Biochemist: The target is a bacterial cytidine deaminase: MGSIYLSWDEYFMGIALFTSLRSKDPSSKVGAVIVNHKNRIVGTGYNGFIAGVDESAFNWEREGDWLNTKYPYVVHAEANAVLNSTTINMENCRIYSTLFPCNECAKKIAQKEIKEIIYLSEKHRQQDFHQAAVKIFEVSGIKIRKLVMPPLSEIIKKFSDFLAV

The starting nanobody, numbered sequentially along its chain, is: QVQLVESGGGLVQAGGSLRLSCAASGSTDSTFFTGWYRQAPGKERELVAAIVHLLGTYYADSVKGRFTISRDNAKNTVYLQMNSLKPEDTAVYYCNFLIVRGSPFSGVLEPYWGKGTPVTVSS

Here is the predicted structure of the unmutated complex.
């Protein structure tokens, strides 16, 4: 977009990108933002270990015995966005995620009656959990939309005056 | 707190190559943006190349195809490989990191700049 301000999609996906930078995962930083129909943020989340514990009890390893990896212990960004929300009712909300949701997160999104998923990228298109997520969204009537960001030159131009301060 | 030190500049003949390095002292884990700017005398500072978190790399049209930005997270260093240099590339080159602090919605983008490394391309 060539306007002098961010579109709502650019704005909320930008917030999801910043949210992902809170993640301590050295290999995969994911962020998610839930927005209501009045364009108000109702929840944010990033992937991380459970809150309120000594995180040194867990590690970020991806390989080896499953119990010694991150996978059984990490909470996904989308799940955290739902869980961290201050509202019970998410009907007609939409969710922006930097990575296409897995099937477990798709179940939560559908159960909260979120009506649209907007995602930036996908890594696992051929995997069963990705196919399951797509099926969950489709049978639930949830709109799936890949956000095509404007060229980086346009994005950087909008930030250049901010960086000069 | 992050300090940036550029190196690798100097005098080179047109058509030659240089590799600039920007070593960071301190954590750059939450970097939204890192890149190289240049400023020739009497001209405005211009973004040359950048790596943007989850969005990819950017190159100014004037350097596309000739310059390559890369990052080595283990060495906490950003590189600019400059090939097929032209006299127009003569400038002081600055590296920059924009690091996110605070919450995602009310966070602060903290810019960090190197002191610059001069590059002169003779014809």
């Amino acid at each position: 977009m060539g306007s002098i301000y961010l579109s709502w999609d650019e704005y909320f996906m930008g917030i999801a990108l910043f949210t992902s930078l809170r993640s301590k995962d050295p290999s995969s930083k994911v962020g998610a933002v839930i927005v209501n129909h009045k364009n108000r943020i109702v929840g944010t989340g990033y992937n991380g270990f459970i809150a309120g514990v000594d995180e040194s009890a867990f590690n970020w390893e991806r390989e080896g015995d499953w119990l010694n990896t991150k996978y059984p212990y990490v909470v996904h960004a989308e799940a955290n966005a739902v869980l961290n929300s201050t509202t019970i009712n998410m009907e007609n909300c939409r969710i922006y995620s930097t990575l296409f949701p897995c099937n477990e997160c798709a179940k939560k999104i559908a159960q909260k009656e979120i009506k649209e998923i907007i995602y930036l990228s996908e890594k696992h298109r051929q995997q069963d959990f990705h196919q399951a997520a797509v099926k969950i969204f489709e049978v639930s009537g949830i709109k799936i939309r890949k956000l095509v960001m404007p060229p980086l030159s346009e994005i950087i131009k909008k930030f250049s005056d901010f960086l000069a301060v | 707190q992050v300090q940036l030190v550029e190196s690798g500049g100097g005098l080179v003949q047109a058509g030659g190559s240089l590799r600039l390095s920007c070593a960071a002292s301190g954590s750059t884990d939450s970097t939204f943006f890192t890149g190289w700017y240049r400023q020739a005398p009497g001209k405005e500072r211009e973004l040359v190349a950048a790596i943007v978190h989850l969005l990819g790399t950017y190159y100014a049209d004037s350097v596309k195809g000739r310059f390559t930005i890369s990052r080595d997270n283990a060495k906490n260093t950003v590189y600019l490989q400059m090939n097929s240099l032209k006299p127009e590339d003569t400038a002081v080159y600055y590296c920059n990191f924009l690091i996110v602090r605070g919450s995602p919605f009310s966070g602060v983008l903290e810019p960090y700049w190197g002191k610059g490394t001069p590059v002169t391309v003779s014809s």

Structural biologist: Nothing here has been assayed; every structure and every effect on binding is a model's prediction.

Biochemist: In the first round, does Y58L/G107F reduce binding to the target?

Structural biologist: No, it increases predicted binding. In CDR2, L58 keeps the tyrosine's contacts with target L152 and S153 but loses I156, as does framework L47. In CDR3, G107 has no steady partner, whereas F107 rests against target F18, and the binder's P104 picks up target T44. Pairing aromatic rings plausibly buries more nonpolar surface, though neither substitution is tested alone. This becomes the current lead.

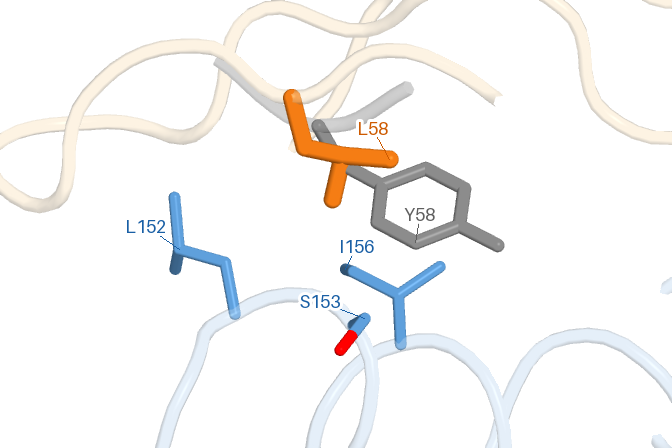
Y58L beside target L152, S153 and I156, with the old side chain gray, the new one orange and target residues blue. These views use one predicted model apiece and draw its polar contacts as dashes; the text counts only contacts that most of the models share.

Biochemist: How does binding shift, if at all, with F32Y/L109G?

Structural biologist: The prediction shifts sharply downward. F32 in CDR1 and L109 in CDR3 both lean on target F18, and the variant cannot be placed reliably. Tyrosine brings a hydroxyl to a greasy patch and glycine removes a side chain from it, so either could be responsible.

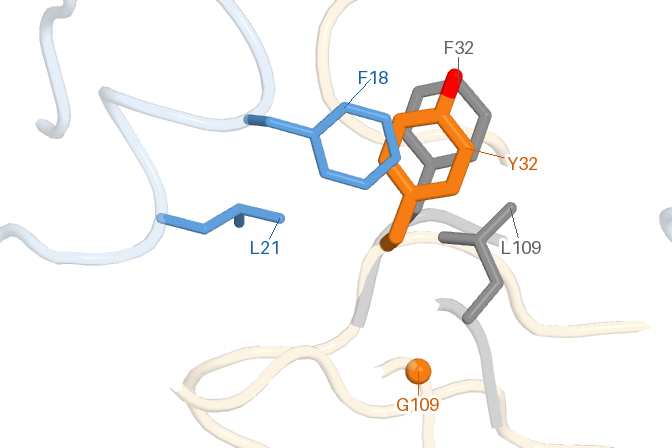
F32Y/L109G with target F18 and L21.

Biochemist: Judge F107P/L109V: does binding drop?

Structural biologist: Yes, it is predicted to drop steeply, with no dependable binding arrangement. Both original CDR3 residues touch target F18. Proline gives up the aromatic ring and constrains the loop, while valine has less reach than leucine, so F18 may be left poorly covered.

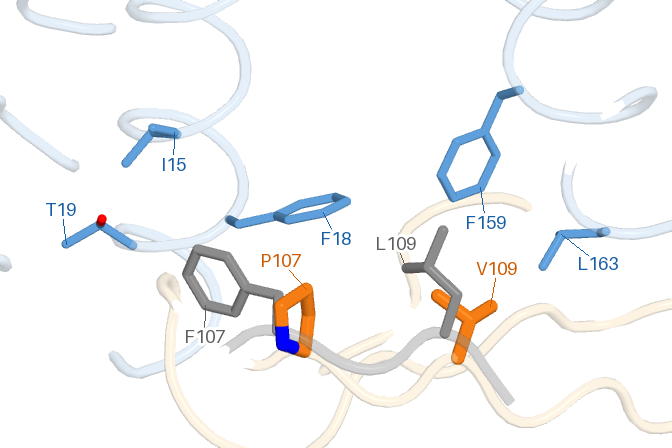
F107P/L109V with target I15, F18, T19, F159 and L163.

Biochemist: Does the nanobody bind better with S30G/F105G?

Structural biologist: Yes, better in the model. S30 in CDR1 donates a hydrogen bond to the backbone of target L21, which G30 only grazes. F105 in CDR3 touches target I41, while G105 has no lasting contact. However, the binder's F32 and L109 both gain target F159. Perhaps the flexible glycines let the loops settle against the hydrophobic surface. Both carry forward into the current lead.

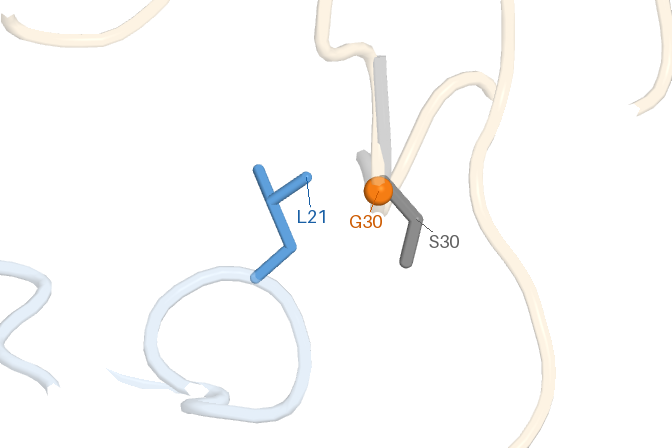
S30G beside target L21.

Biochemist: Does G30V/F32I weaken or strengthen the grip?

Structural biologist: It greatly weakens the predicted grip, and the variant's position is uncertain. In CDR1, G30 brushes target L21, while F32 spans target F18, L21 and F159. Isoleucine is hydrophobic but may not fill the space of a flat ring, and valine at 30 could stiffen the loop.

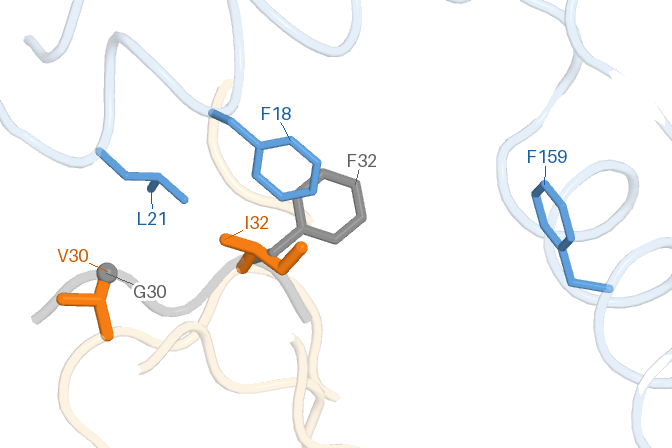
G30V/F32I with target F18, L21 and F159.

Biochemist: Does L54Y/G56W reduce binding?

Structural biologist: Yes, it reduces modelled binding severely, leaving no trustworthy complex. In the current lead's CDR2, L54 sits against target L17 and T98, and G56 just reaches target L152. Two large aromatics may overcrowd this stretch, or the loop may need glycine's backbone freedom.

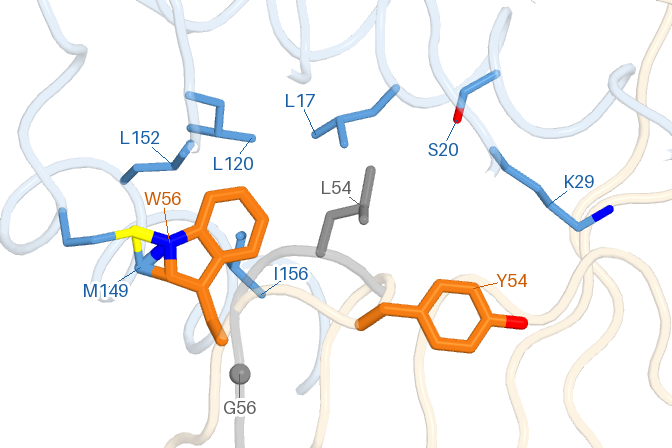
L54Y/G56W with target L17, S20, K29, L120, M149, L152 and I156.

Biochemist: Which way does binding shift with L54V/G56Q?

Structural biologist: Far downward, according to the model, which again cannot settle on a placement. Valine may fall short of target L17 and T98, and glutamine puts a polar group near target L152. Since these side chains are smaller than the previous pair, bulk alone seems an incomplete explanation. Both variants lose the same leucine and glycine.

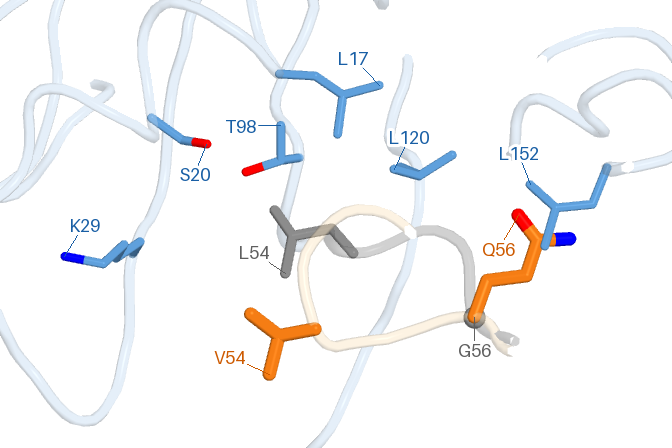
L54V/G56Q laid onto the earlier design's pose, with target L17, S20, K29, T98, L120 and L152.

Biochemist: Take L54P/L55M: does binding drop?

Structural biologist: Yes, computed binding drops a long way, and the docking is unreliable. These CDR2 leucines share target L17, with L54 also meeting target T98 and L55 reaching target L120 and L152. Methionine is a mild replacement, while proline shortens the side chain and restricts the backbone. That makes proline my likelier suspect, but their effects aren't separated.

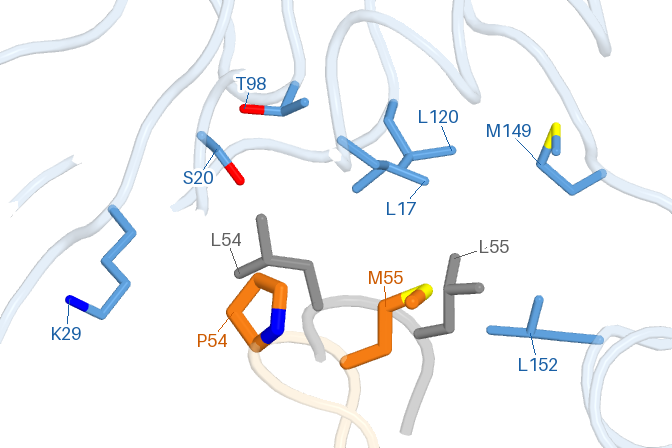
L54P/L55M with target L17, S20, K29, T98, L120, M149 and L152.

Biochemist: Is binding better with L58I/L109G?

Structural biologist: No, it is predicted to be much worse. In the current lead, L58 touches target L152, S153 and I156, and isoleucine loses only S153. L109 bridges target F18, F159 and L163, whereas glycine holds none of them. Uncovering that hydrophobic cluster looks like the larger cost, consistent with the earlier variant containing L109G.

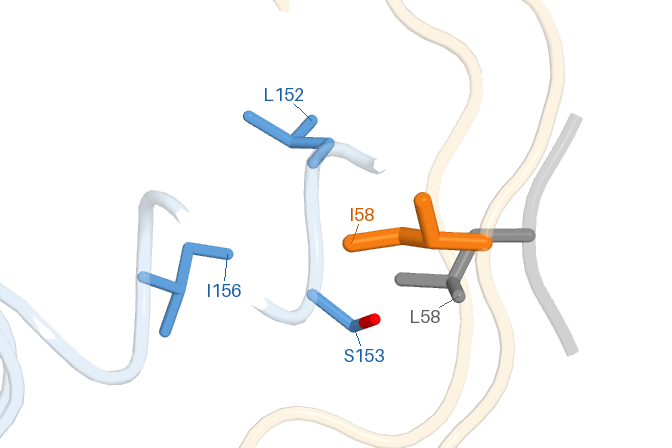
L58I beside target L152, S153 and I156.

Biochemist: Does F33G/F107M weaken or strengthen the hold on the target?

Structural biologist: It weakens it considerably in the prediction, with no clear bound position. F33 in CDR1 covers target I156, and F107 in CDR3 covers target F18. Glycine offers no side chain and methionine no ring, so the binder may lose support on both patches.

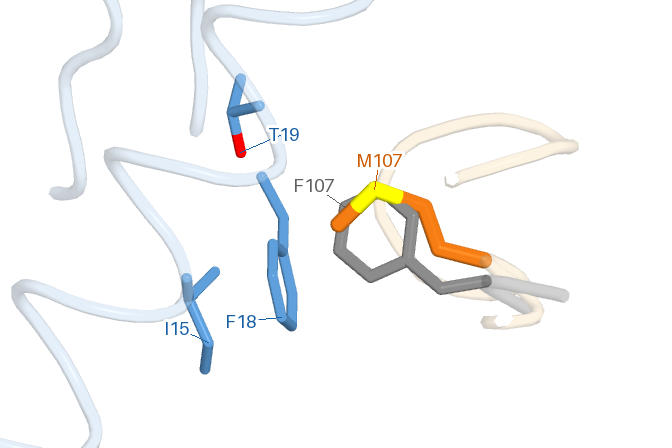
F107M with target I15, F18 and T19.

Biochemist: Does L54V/P104Q reduce binding?

Structural biologist: Yes, a large reduction is predicted, and the complex is poorly defined. Valine again shortens the CDR2 residue facing target L17 and T98. In CDR3, glutamine replaces a rigid proline lying against target T44, which could loosen the loop. Every replacement of L54 so far accompanies a loss, though always alongside another substitution.

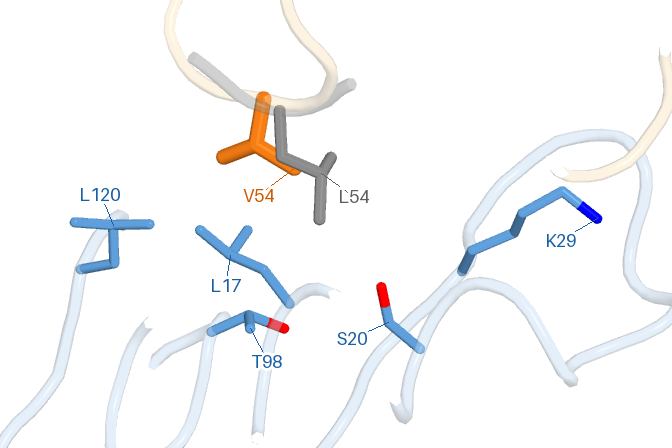
L54V with target L17, S20, K29, T98 and L120.

Biochemist: What shift comes with G102S/L109E?

Structural biologist: A steep downward one is expected, and the model finds no convincing fit. In CDR3, G102 only skims target R22, while L109 nestles among target F18, F159 and L163. Burying glutamate's charge there would probably be costly, although serine might also disturb the loop.

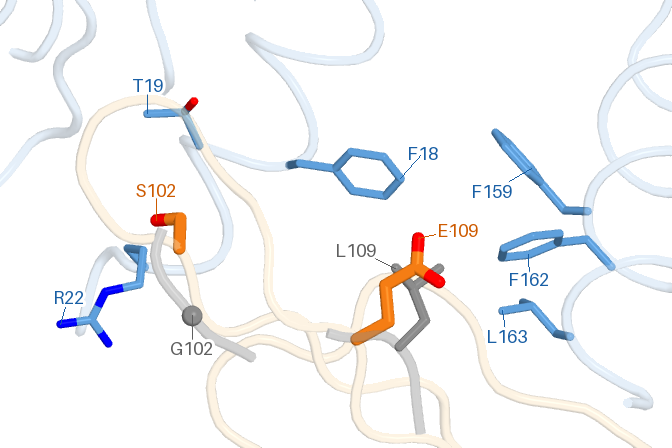
G102S/L109E with target F18, T19, R22, F159, F162 and L163.

Biochemist: Judge F33L/L58F: does binding drop?

Structural biologist: No, predicted binding climbs. L33 in CDR1 keeps the contact with target I156, and F58 in CDR2 keeps those with target L152, S153 and I156. The binder's L109 also gains target F162. With both positions facing I156, exchanging ring and leucine may improve their joint fit, though the contacts explain little. This is now the current lead.

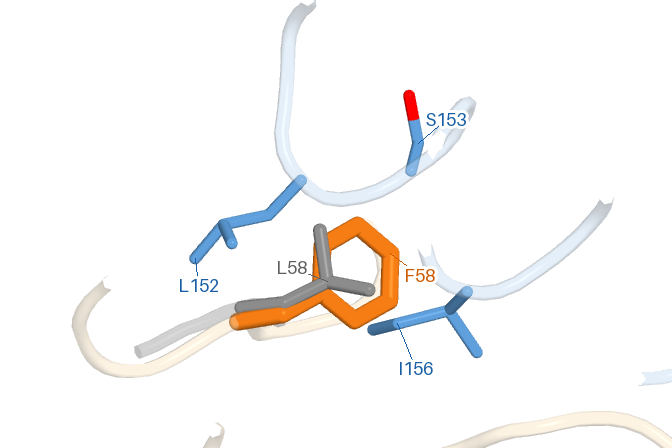
L58F beside target L152, S153 and I156.

Biochemist: Does the binder do better with T31S/L55Y?

Structural biologist: No, far worse by prediction. Position 31 in CDR1 grazes target L21 either way. In CDR2, L55 touches target L17, L120, L152 and I155. Tyrosine keeps the last two, adds target M149 and hydrogen-bonds to the backbone of target P150, but abandons L17 and L120. I infer that the new bond doesn't repay the lost hydrophobic fit, although T31S may contribute.

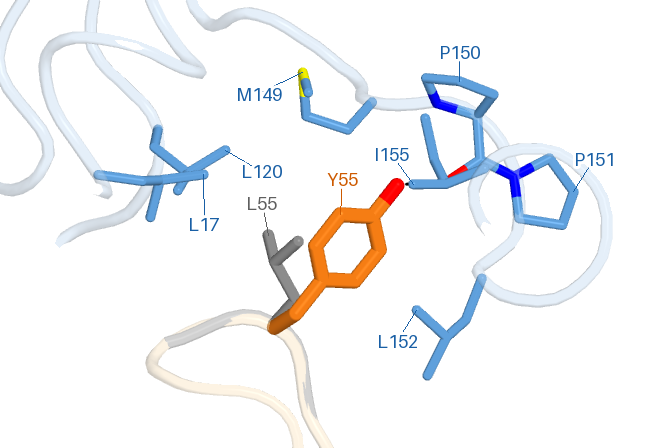
L55Y with target L17, L120, M149, P150, P151, L152 and I155.

Biochemist: Does F32V/A50S weaken or strengthen the grip?

Structural biologist: It weakens the modelled grip drastically, leaving the binding arrangement in doubt. Valine is probably too small to bridge target F18 and F159 as F32 does from CDR1. In CDR2, serine adds polarity where A50 lightly meets target I156.

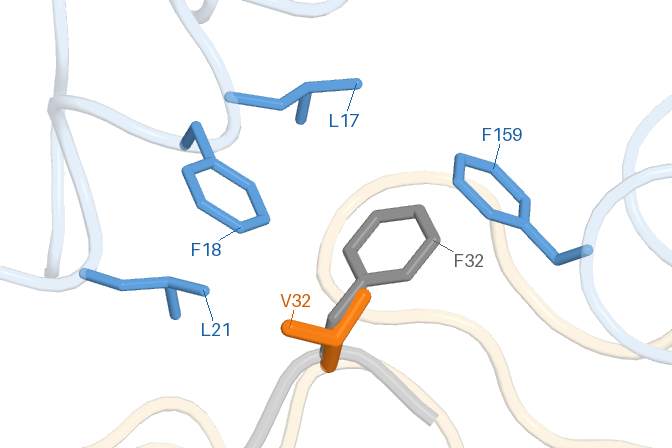
F32V with target L17, F18, L21 and F159.

Biochemist: Which design comes out best overall?

Structural biologist: The current lead, carrying S30G/F33L/Y58F/F105G/G107F. It has a confidently modelled interface and is predicted to bind far better than the start. Its sequence is: QVQLVESGGGLVQAGGSLRLSCAASGSTDGTFLTGWYRQAPGKERELVAAIVHLLGTFYADSVKGRFTISRDNAKNTVYLQMNSLKPEDTAVYYCNFLIVRGSPGSFVLEPYWGKGTPVTVSS

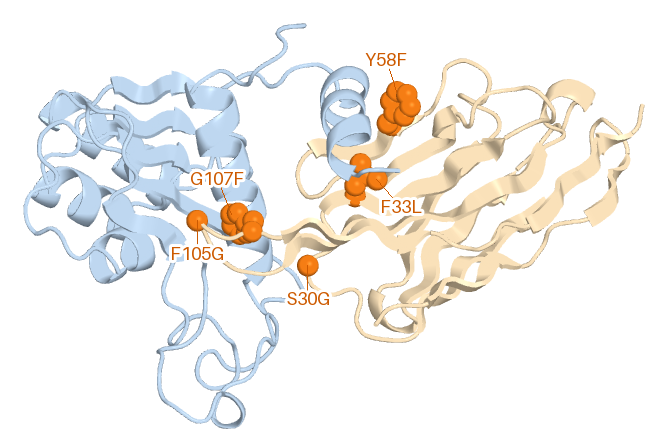
The whole final complex, with the target pale blue, the binder pale orange and side chains that differ from the start as orange spheres.

Biochemist: What does this target want from a binder?

Structural biologist: The predictions favor closely fitted hydrophobic side chains on a largely helical surface. Target F18, L21, F159, F162 and L163 are covered collectively by the binder's F32, L98, V100, F107 and L109, with phenylalanine preferred at 32 and 107 and leucine at 109. The binder's L54 and L55 fit around target L17, while its L33, L47, V52 and F58 gather around target I156. The binder's H53 hydrogen-bonds to target S20 and its P104 meets target T44, though H53, L47, V52, L98 and V100 are never varied. Glycine appears to suit binder positions 30 and 105, and is worth keeping at 56 and 102.

The predictions disfavor shrinking the hydrophobic anchors to glycine or valine, placing hydroxyls or charges against the target's aromatic cluster, crowding CDR2, and trading nonpolar contact for a hydrogen bond. Because the substitutions all come in pairs, each single-position preference remains an inference.